Researcher: An arginine on a target helix, within reach of two acidic binder side chains, marks this site. The target is a DUF1573 domain-containing protein from Eubacteriales.

Target sequence: MAINLNDIMAEDFQIVVEEYVDRNKNLLDTMSKYQTAAGRLNRAITKAATQCGCISLAGKKREGQAKTNVSGKLCKNCREAIEKEMGDVLFYHAAMCNALGLSIYDVMLKEKQTLFALGEYTLK

Starting minibinder: GFYEFFKYFTAEQILNQLQNELTTFELDIEAGEQTKEEVEENAKAGLDMHSTAVEFMEDEGFPEADIQQAKELFQAFQEAVQ

Backbone model:
Amino acid sequence: MAINLNDIMAEDFQIVVEEYVDRNKNLLDTMSKYQTAAGRLNRAITKAATQCGCISLAGKKREGQAKTNVSGKLCKNCREAIEKEMGDVLFYHAAMCNALGLSIYDVMLKEKQTLFALGEYTLK
Amino acid sequence: GFYEFFKYFTAEQILNQLQNELTTFELDIEAGEQTKEEVEENAKAGLDMHSTAVEFMEDEGFPEADIQQAKELFQAFQEAVQ
């Protein structure tokens, strides 16, 4: 009863990822795959704006206007492509955590605590 | 298209996108997991992105150092496609 649902989800994801990591690849391979996954995610978002046009990044965030420079809604195809690449980023992030003995939940909690303690001084 | 895409970005943002696409293209080639069609599509889009960035930055009168960097990235991408 001390485990909440968020702890279980993050722990379960790390366990699942461990089952699907190629045991013949080392951490350097995983690091390279993570970098590639991040690049492919960038490309999928860019394609949605430049090739499909379902979203636009031309909106300017101004005082009293939209919260973000992103306008429009991802179409089904672009959403699926972006979600796939986002999933790969999460997979290799979890794989690195597993290889290094890190808990995704603990890492997220520490970052959240840092953000709350520093407030506006940590705006990235 | 890319020309409209770049209108609202700084030189730093444009150069970062060019570098990111070059890096991604090279890593994809090294991984060898793409189909021939995917390679051709990404090469075409990346060449368009880089050439358009140079054209846009020249049209808008960006600092010469930034334009030169974009040209070097474009040349590197052309070499990566070959």

Modeller: That is target Arg43. All the structures here are computed, so every effect on binding is a prediction, not a measurement.

Researcher: The first trial is Phe9Tyr/Thr24Tyr/Phe25Gln. Binder loop residue Phe9 rests on target Leu57; in helix 2, Thr24 meets target Gly39 and Phe25 grazes Arg43. What happens?

Modeller: It scores below the start, with no reliable bound arrangement. Tyrosine may be too bulky opposite the glycine, but the substitutions are not separated.

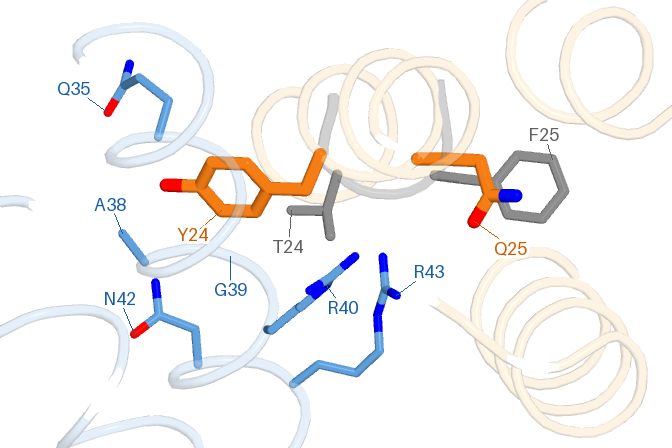
Thr24Tyr/Phe25Gln near target Gly39 and Arg43, with old side chains gray, new ones orange and target residues blue. The close-ups each come from a single predicted structure, whose polar contacts are dashed; the text follows the consensus of the predictions, so the two can differ.

Researcher: And Phe5Tyr? In binder helix 1, Phe5 lies against target Thr46, Ala49, Thr50 and Leu57.

Modeller: It is inferior by the score, and its placement is uncertain. In this background, burying a hydroxyl may be costly.

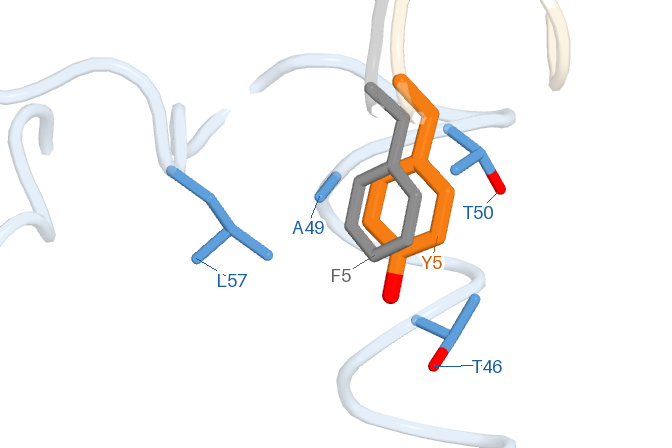
Phe5Tyr beside target Thr46, Ala49, Thr50 and Leu57.

Researcher: Asn20Asp/Phe25Met/Asp28Val changes helix 2. Asn20 brushes target Asn42, while Phe25 grazes target Arg43 and Asp28 forms a salt bridge with it.

Modeller: This scores below the start and has no dependable docking. Losing the charge pair is a plausible cause.

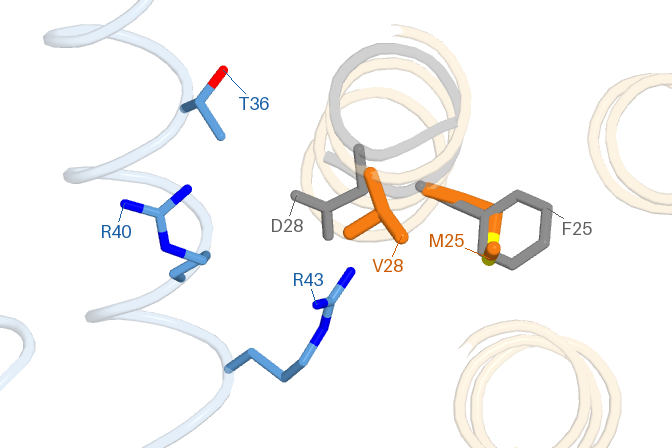
Phe25Met/Asp28Val overlaid on the earlier pose, near target Arg40 and Arg43.

Researcher: What about Thr24Ser alone, opposite target Gly39?

Modeller: By the score it is inferior, and no clear complex emerges. Threonine's methyl group probably fills space left by glycine's lack of a side chain.

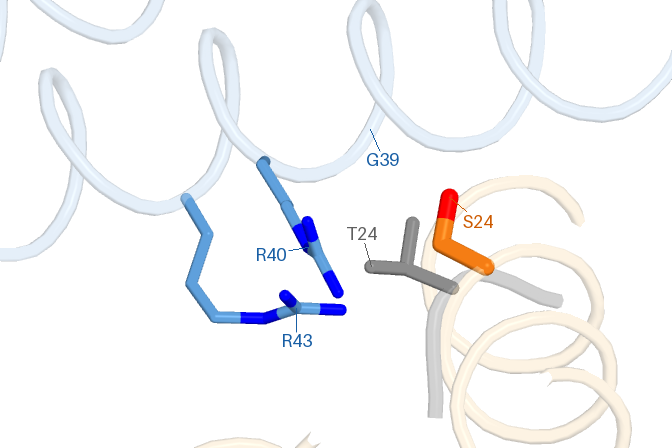
Thr24Ser near target Gly39, Arg40 and Arg43.

Researcher: Take Phe2Thr/Phe5Tyr/Leu27Asn. In helix 1, Phe2 touches target Thr50 and Phe5 covers the patch around Ala49; Leu27, in helix 2, meets target Gln35.

Modeller: It scores above the start and becomes the best design so far. Thr2 skims target Thr50 and Gln51, Tyr5 covers Ala49, Thr50 and Leu57, and Asn27 grazes Thr36. Binder Glu21, Thr24 and Ala45 gain packing against target Arg43, Arg40 and Gln51, respectively. The binder may settle differently, though this trial credits no single substitution.

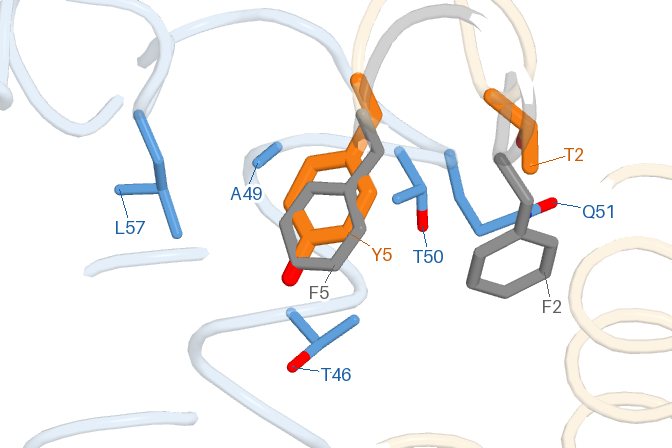
Phe2Thr/Phe5Tyr near target Ala49, Thr50, Gln51 and Leu57.

Researcher: From there, Lys7Asn/Asp28Val/Glu41Phe? Lys7, in helix 1, has no lasting contact. Asp28 now pairs with target Arg40 and Arg43, and Glu41, in helix 3, with target Lys47.

Modeller: That scores far below the best design so far, without a trustworthy pose. Replacing both acids with nonpolar groups likely leaves those positive charges unpartnered.

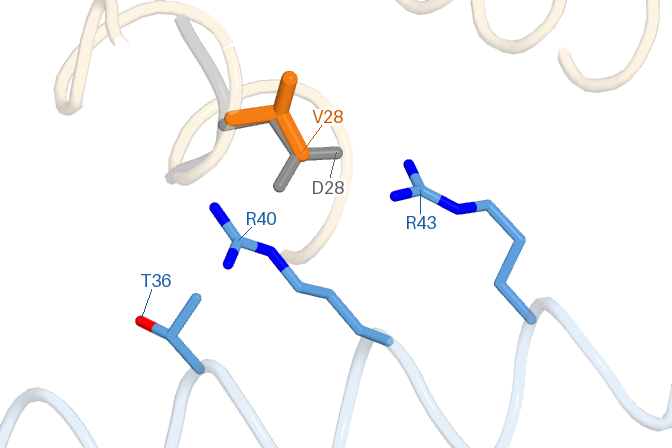
Asp28Val overlaid on the earlier pose, near target Arg40 and Arg43.

Researcher: Glu21Ala shortens a helix 2 side chain lying along target Arg43. How does it fare?

Modeller: It is far inferior by the score, and the binder cannot be placed reliably. Alanine presumably lacks the reach and charge to hold that arginine.

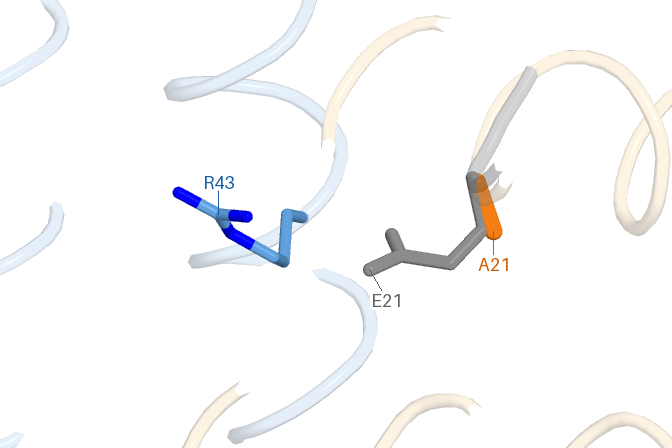
Glu21Ala overlaid on the earlier pose, beside target Arg43.

Researcher: And Asn20Thr, at a helix 2 position currently without a stable contact?

Modeller: Superior by the score, so it is carried forward. Thr20 sits against target Asn42, and binder Tyr5 gains contact with target Thr46. The branched side chain may offer a snugger surface.

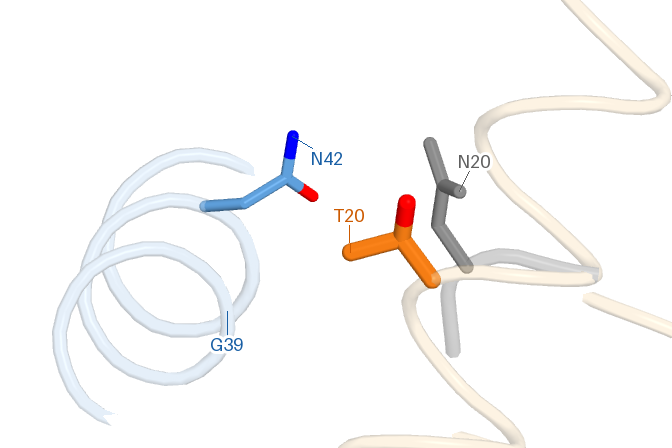
Asn20Thr near target Gly39 and Asn42.

Researcher: In helix 3, Ala45 touches target Lys47 and Gln51. What does Ala45Phe do?

Modeller: It scores far above its parent and becomes the best design so far. The ring keeps those neighbors and also reaches target Arg43 and Thr46. Binder Glu21 gains a salt bridge to Arg43, and target Gln51 trades a hydrogen bond with binder Asp48 for one with Glu41. Phenylalanine likely fills a gap, since the long stems of arginine and lysine offer nonpolar surface.

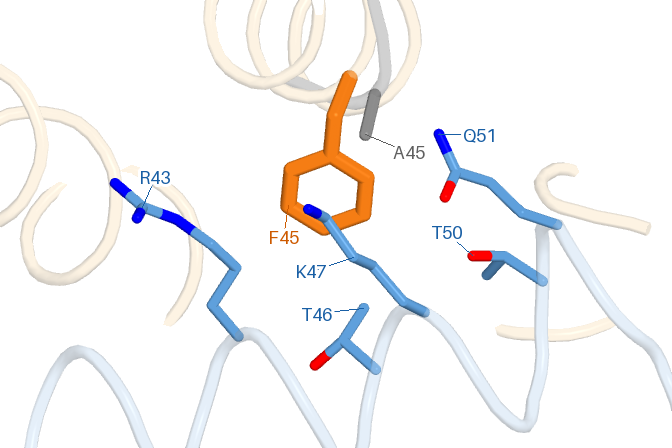
Ala45Phe among target Arg43, Thr46, Lys47 and Gln51.

Researcher: Binder Tyr5 now hydrogen-bonds to target Thr46 while covering its patch. What about Tyr5Phe?

Modeller: The two score about level, and tyrosine stays. Phenylalanine keeps the packing without the hydrogen bond, suggesting that the ring matters more than the hydroxyl here.

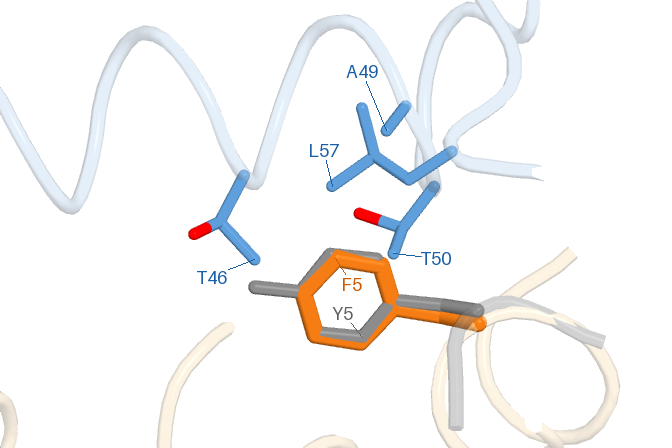
Tyr5Phe beside target Thr46, Ala49, Thr50 and Leu57.

Researcher: And Asn27Leu? Binder Asn27 now rests on target Thr36 and hydrogen-bonds to it.

Modeller: Leucine scores below asparagine. It touches target Gln35 and Thr36 but cannot make that bond, which may explain the drop. Binder Thr2 also loses its packing against target Thr50.

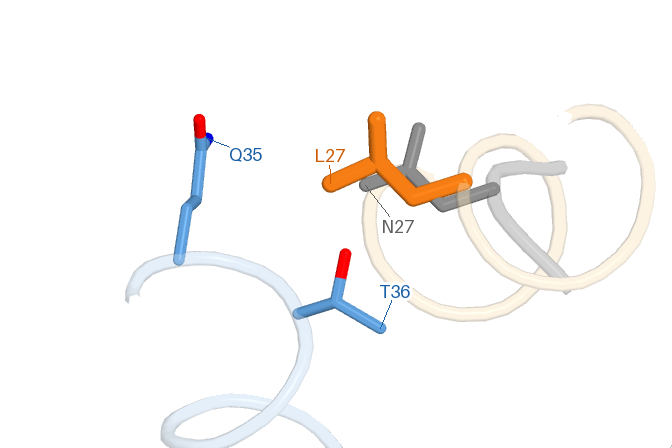
Asn27Leu near target Gln35 and Thr36.

Researcher: Tyr5Arg replaces the ring over target Thr46, Ala49, Thr50 and Leu57. The result?

Modeller: By the score, far inferior. Arginine keeps only Thr50 and Leu57, while binder Glu21 and Met49 lose packing against target Arg43 and Thr46, respectively. A flexible, charged chain seems a poor match for this uncharged patch.

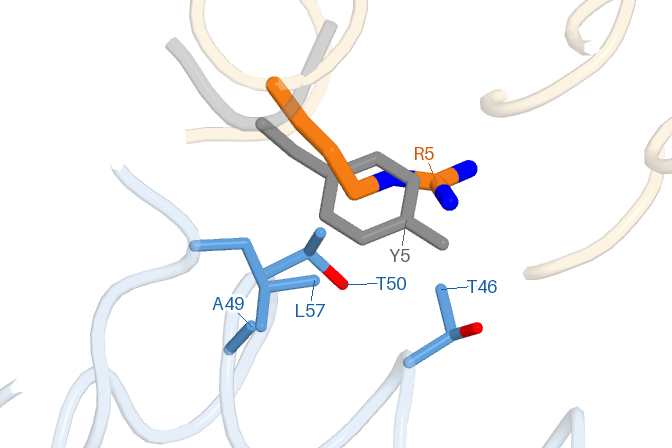
Tyr5Arg beside target Thr46, Ala49, Thr50 and Leu57.

Researcher: What of Asp28Tyr, where the binder's acid pairs with target Arg40 and Arg43?

Modeller: It scores far below the best design so far, leaving the docking unresolved. Tyrosine's bulk may contribute, but lost charge would also fit both earlier trials with valine here.

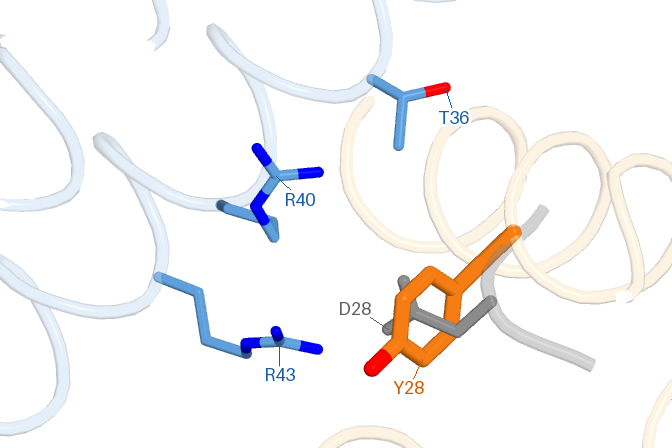
Asp28Tyr near target Thr36, Arg40 and Arg43.

Researcher: Consider Thr2Phe/Tyr5Phe/Glu41Asp. Thr2 touches target Thr50, Tyr5 bonds to target Thr46, and Glu41 engages target Lys47 and Gln51.

Modeller: The score is essentially unchanged, and none is kept. Phe2 meets target Thr46 and Thr50, and Phe5 holds its patch. Asp41 has no lasting contact, and binder Met49 loses Thr46. Gains and losses may cancel.

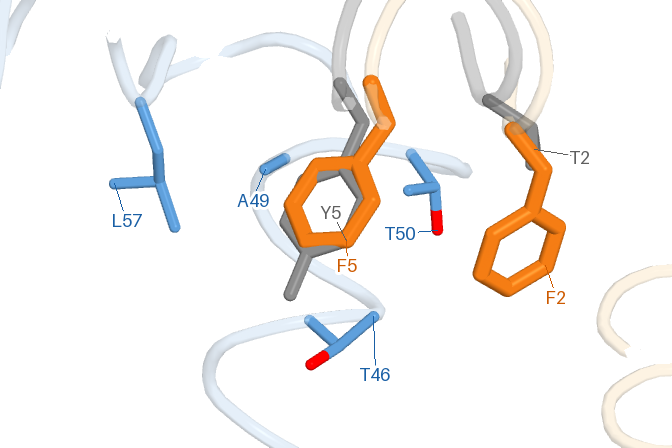
Thr2Phe/Tyr5Phe near target Thr46, Thr50 and Leu57.

Researcher: And Phe25Leu/Asn27Leu/Glu41Asp? The old binder residues respectively graze target Arg43, bond to Thr36, and engage Lys47 and Gln51.

Modeller: The combination is inferior by the score. Leu25 still grazes target Arg43, Leu27 meets Gln35 and Thr36, and Asp41 keeps only the Lys47 salt bridge. Binder Gln17 and Thr20 lose their hold on target Asn42, as does Thr2 on target Thr50. Asn27Leu, unfavorable alone, probably contributes.

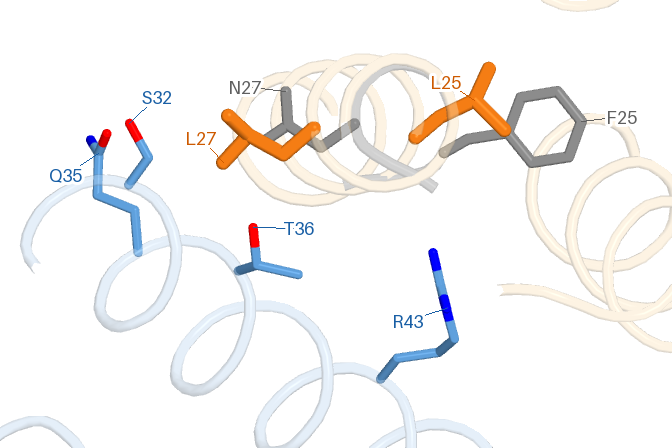
Phe25Leu/Asn27Leu near target Gln35, Thr36 and Arg43.

Researcher: How about Phe25Met alone, where the ring just reaches target Arg43?

Modeller: It scores about the same and is not adopted. Methionine's contact is equally faint, suggesting a peripheral position. Binder Glu33 gains a salt bridge to target Arg40, while Thr2 loses its packing with target Thr50 and Glu41 its bond to target Gln51.

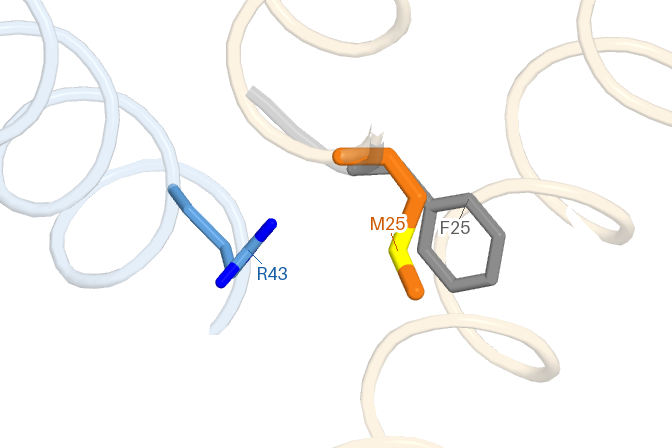
Phe25Met beside target Arg43.

Researcher: Binder loop residue Tyr8 leans on target Ala58. What does Tyr8Val do?

Modeller: Neither is clearly superior by the score, so tyrosine remains. Valine touches target Leu57 and Ala58; a smaller nonpolar group apparently suffices.

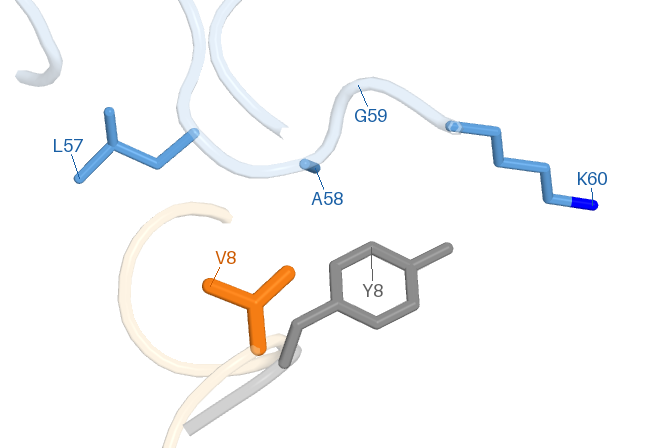
Tyr8Val near target Leu57 and Ala58.

Researcher: Which design is best overall?

Modeller: The one carrying Phe2Thr/Phe5Tyr/Asn20Thr/Leu27Asn/Ala45Phe. It scores far above the start, with a confidently predicted interface.

Final sequence: GTYEYFKYFTAEQILNQLQTELTTFENDIEAGEQTKEEVEENAKFGLDMHSTAVEFMEDEGFPEADIQQAKELFQAFQEAVQ

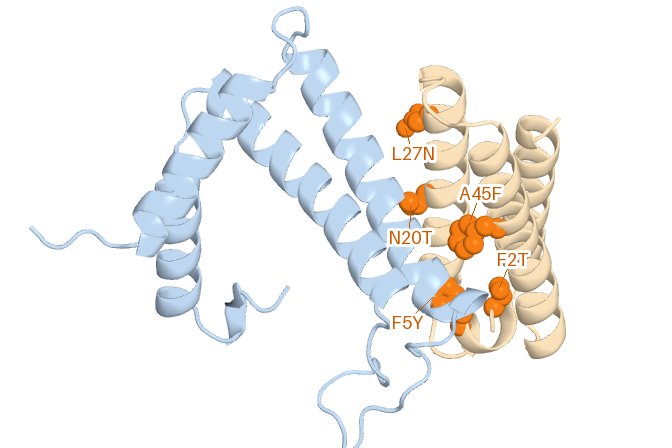
The final complex, with the target pale blue, the binder pale orange and side chains differing from the start as orange spheres.

Researcher: So what does this target want from a binder?

Modeller: The predictions favor acids facing its arginines: binder Glu21 against target Arg43, and Asp28 against both Arg40 and Arg43. Binder Glu41 pairs with target Lys47, though its contribution is never isolated. They also favor two aromatic rings, phenylalanine at binder position 45 spanning target Arg43 to Gln51, and tyrosine or phenylalanine at position 5 over target Thr46, Ala49, Thr50 and Leu57.

Compact polar residues complete the modelled fit: binder Thr20 at target Asn42, Thr24 at Gly39, and Asn27 at Thr36. Binder positions 8 and 25 look more tolerant. For predicted binding, avoid removing the acids at 21 and 28, putting arginine at 5, trimming 24 to serine, or placing leucine at 27.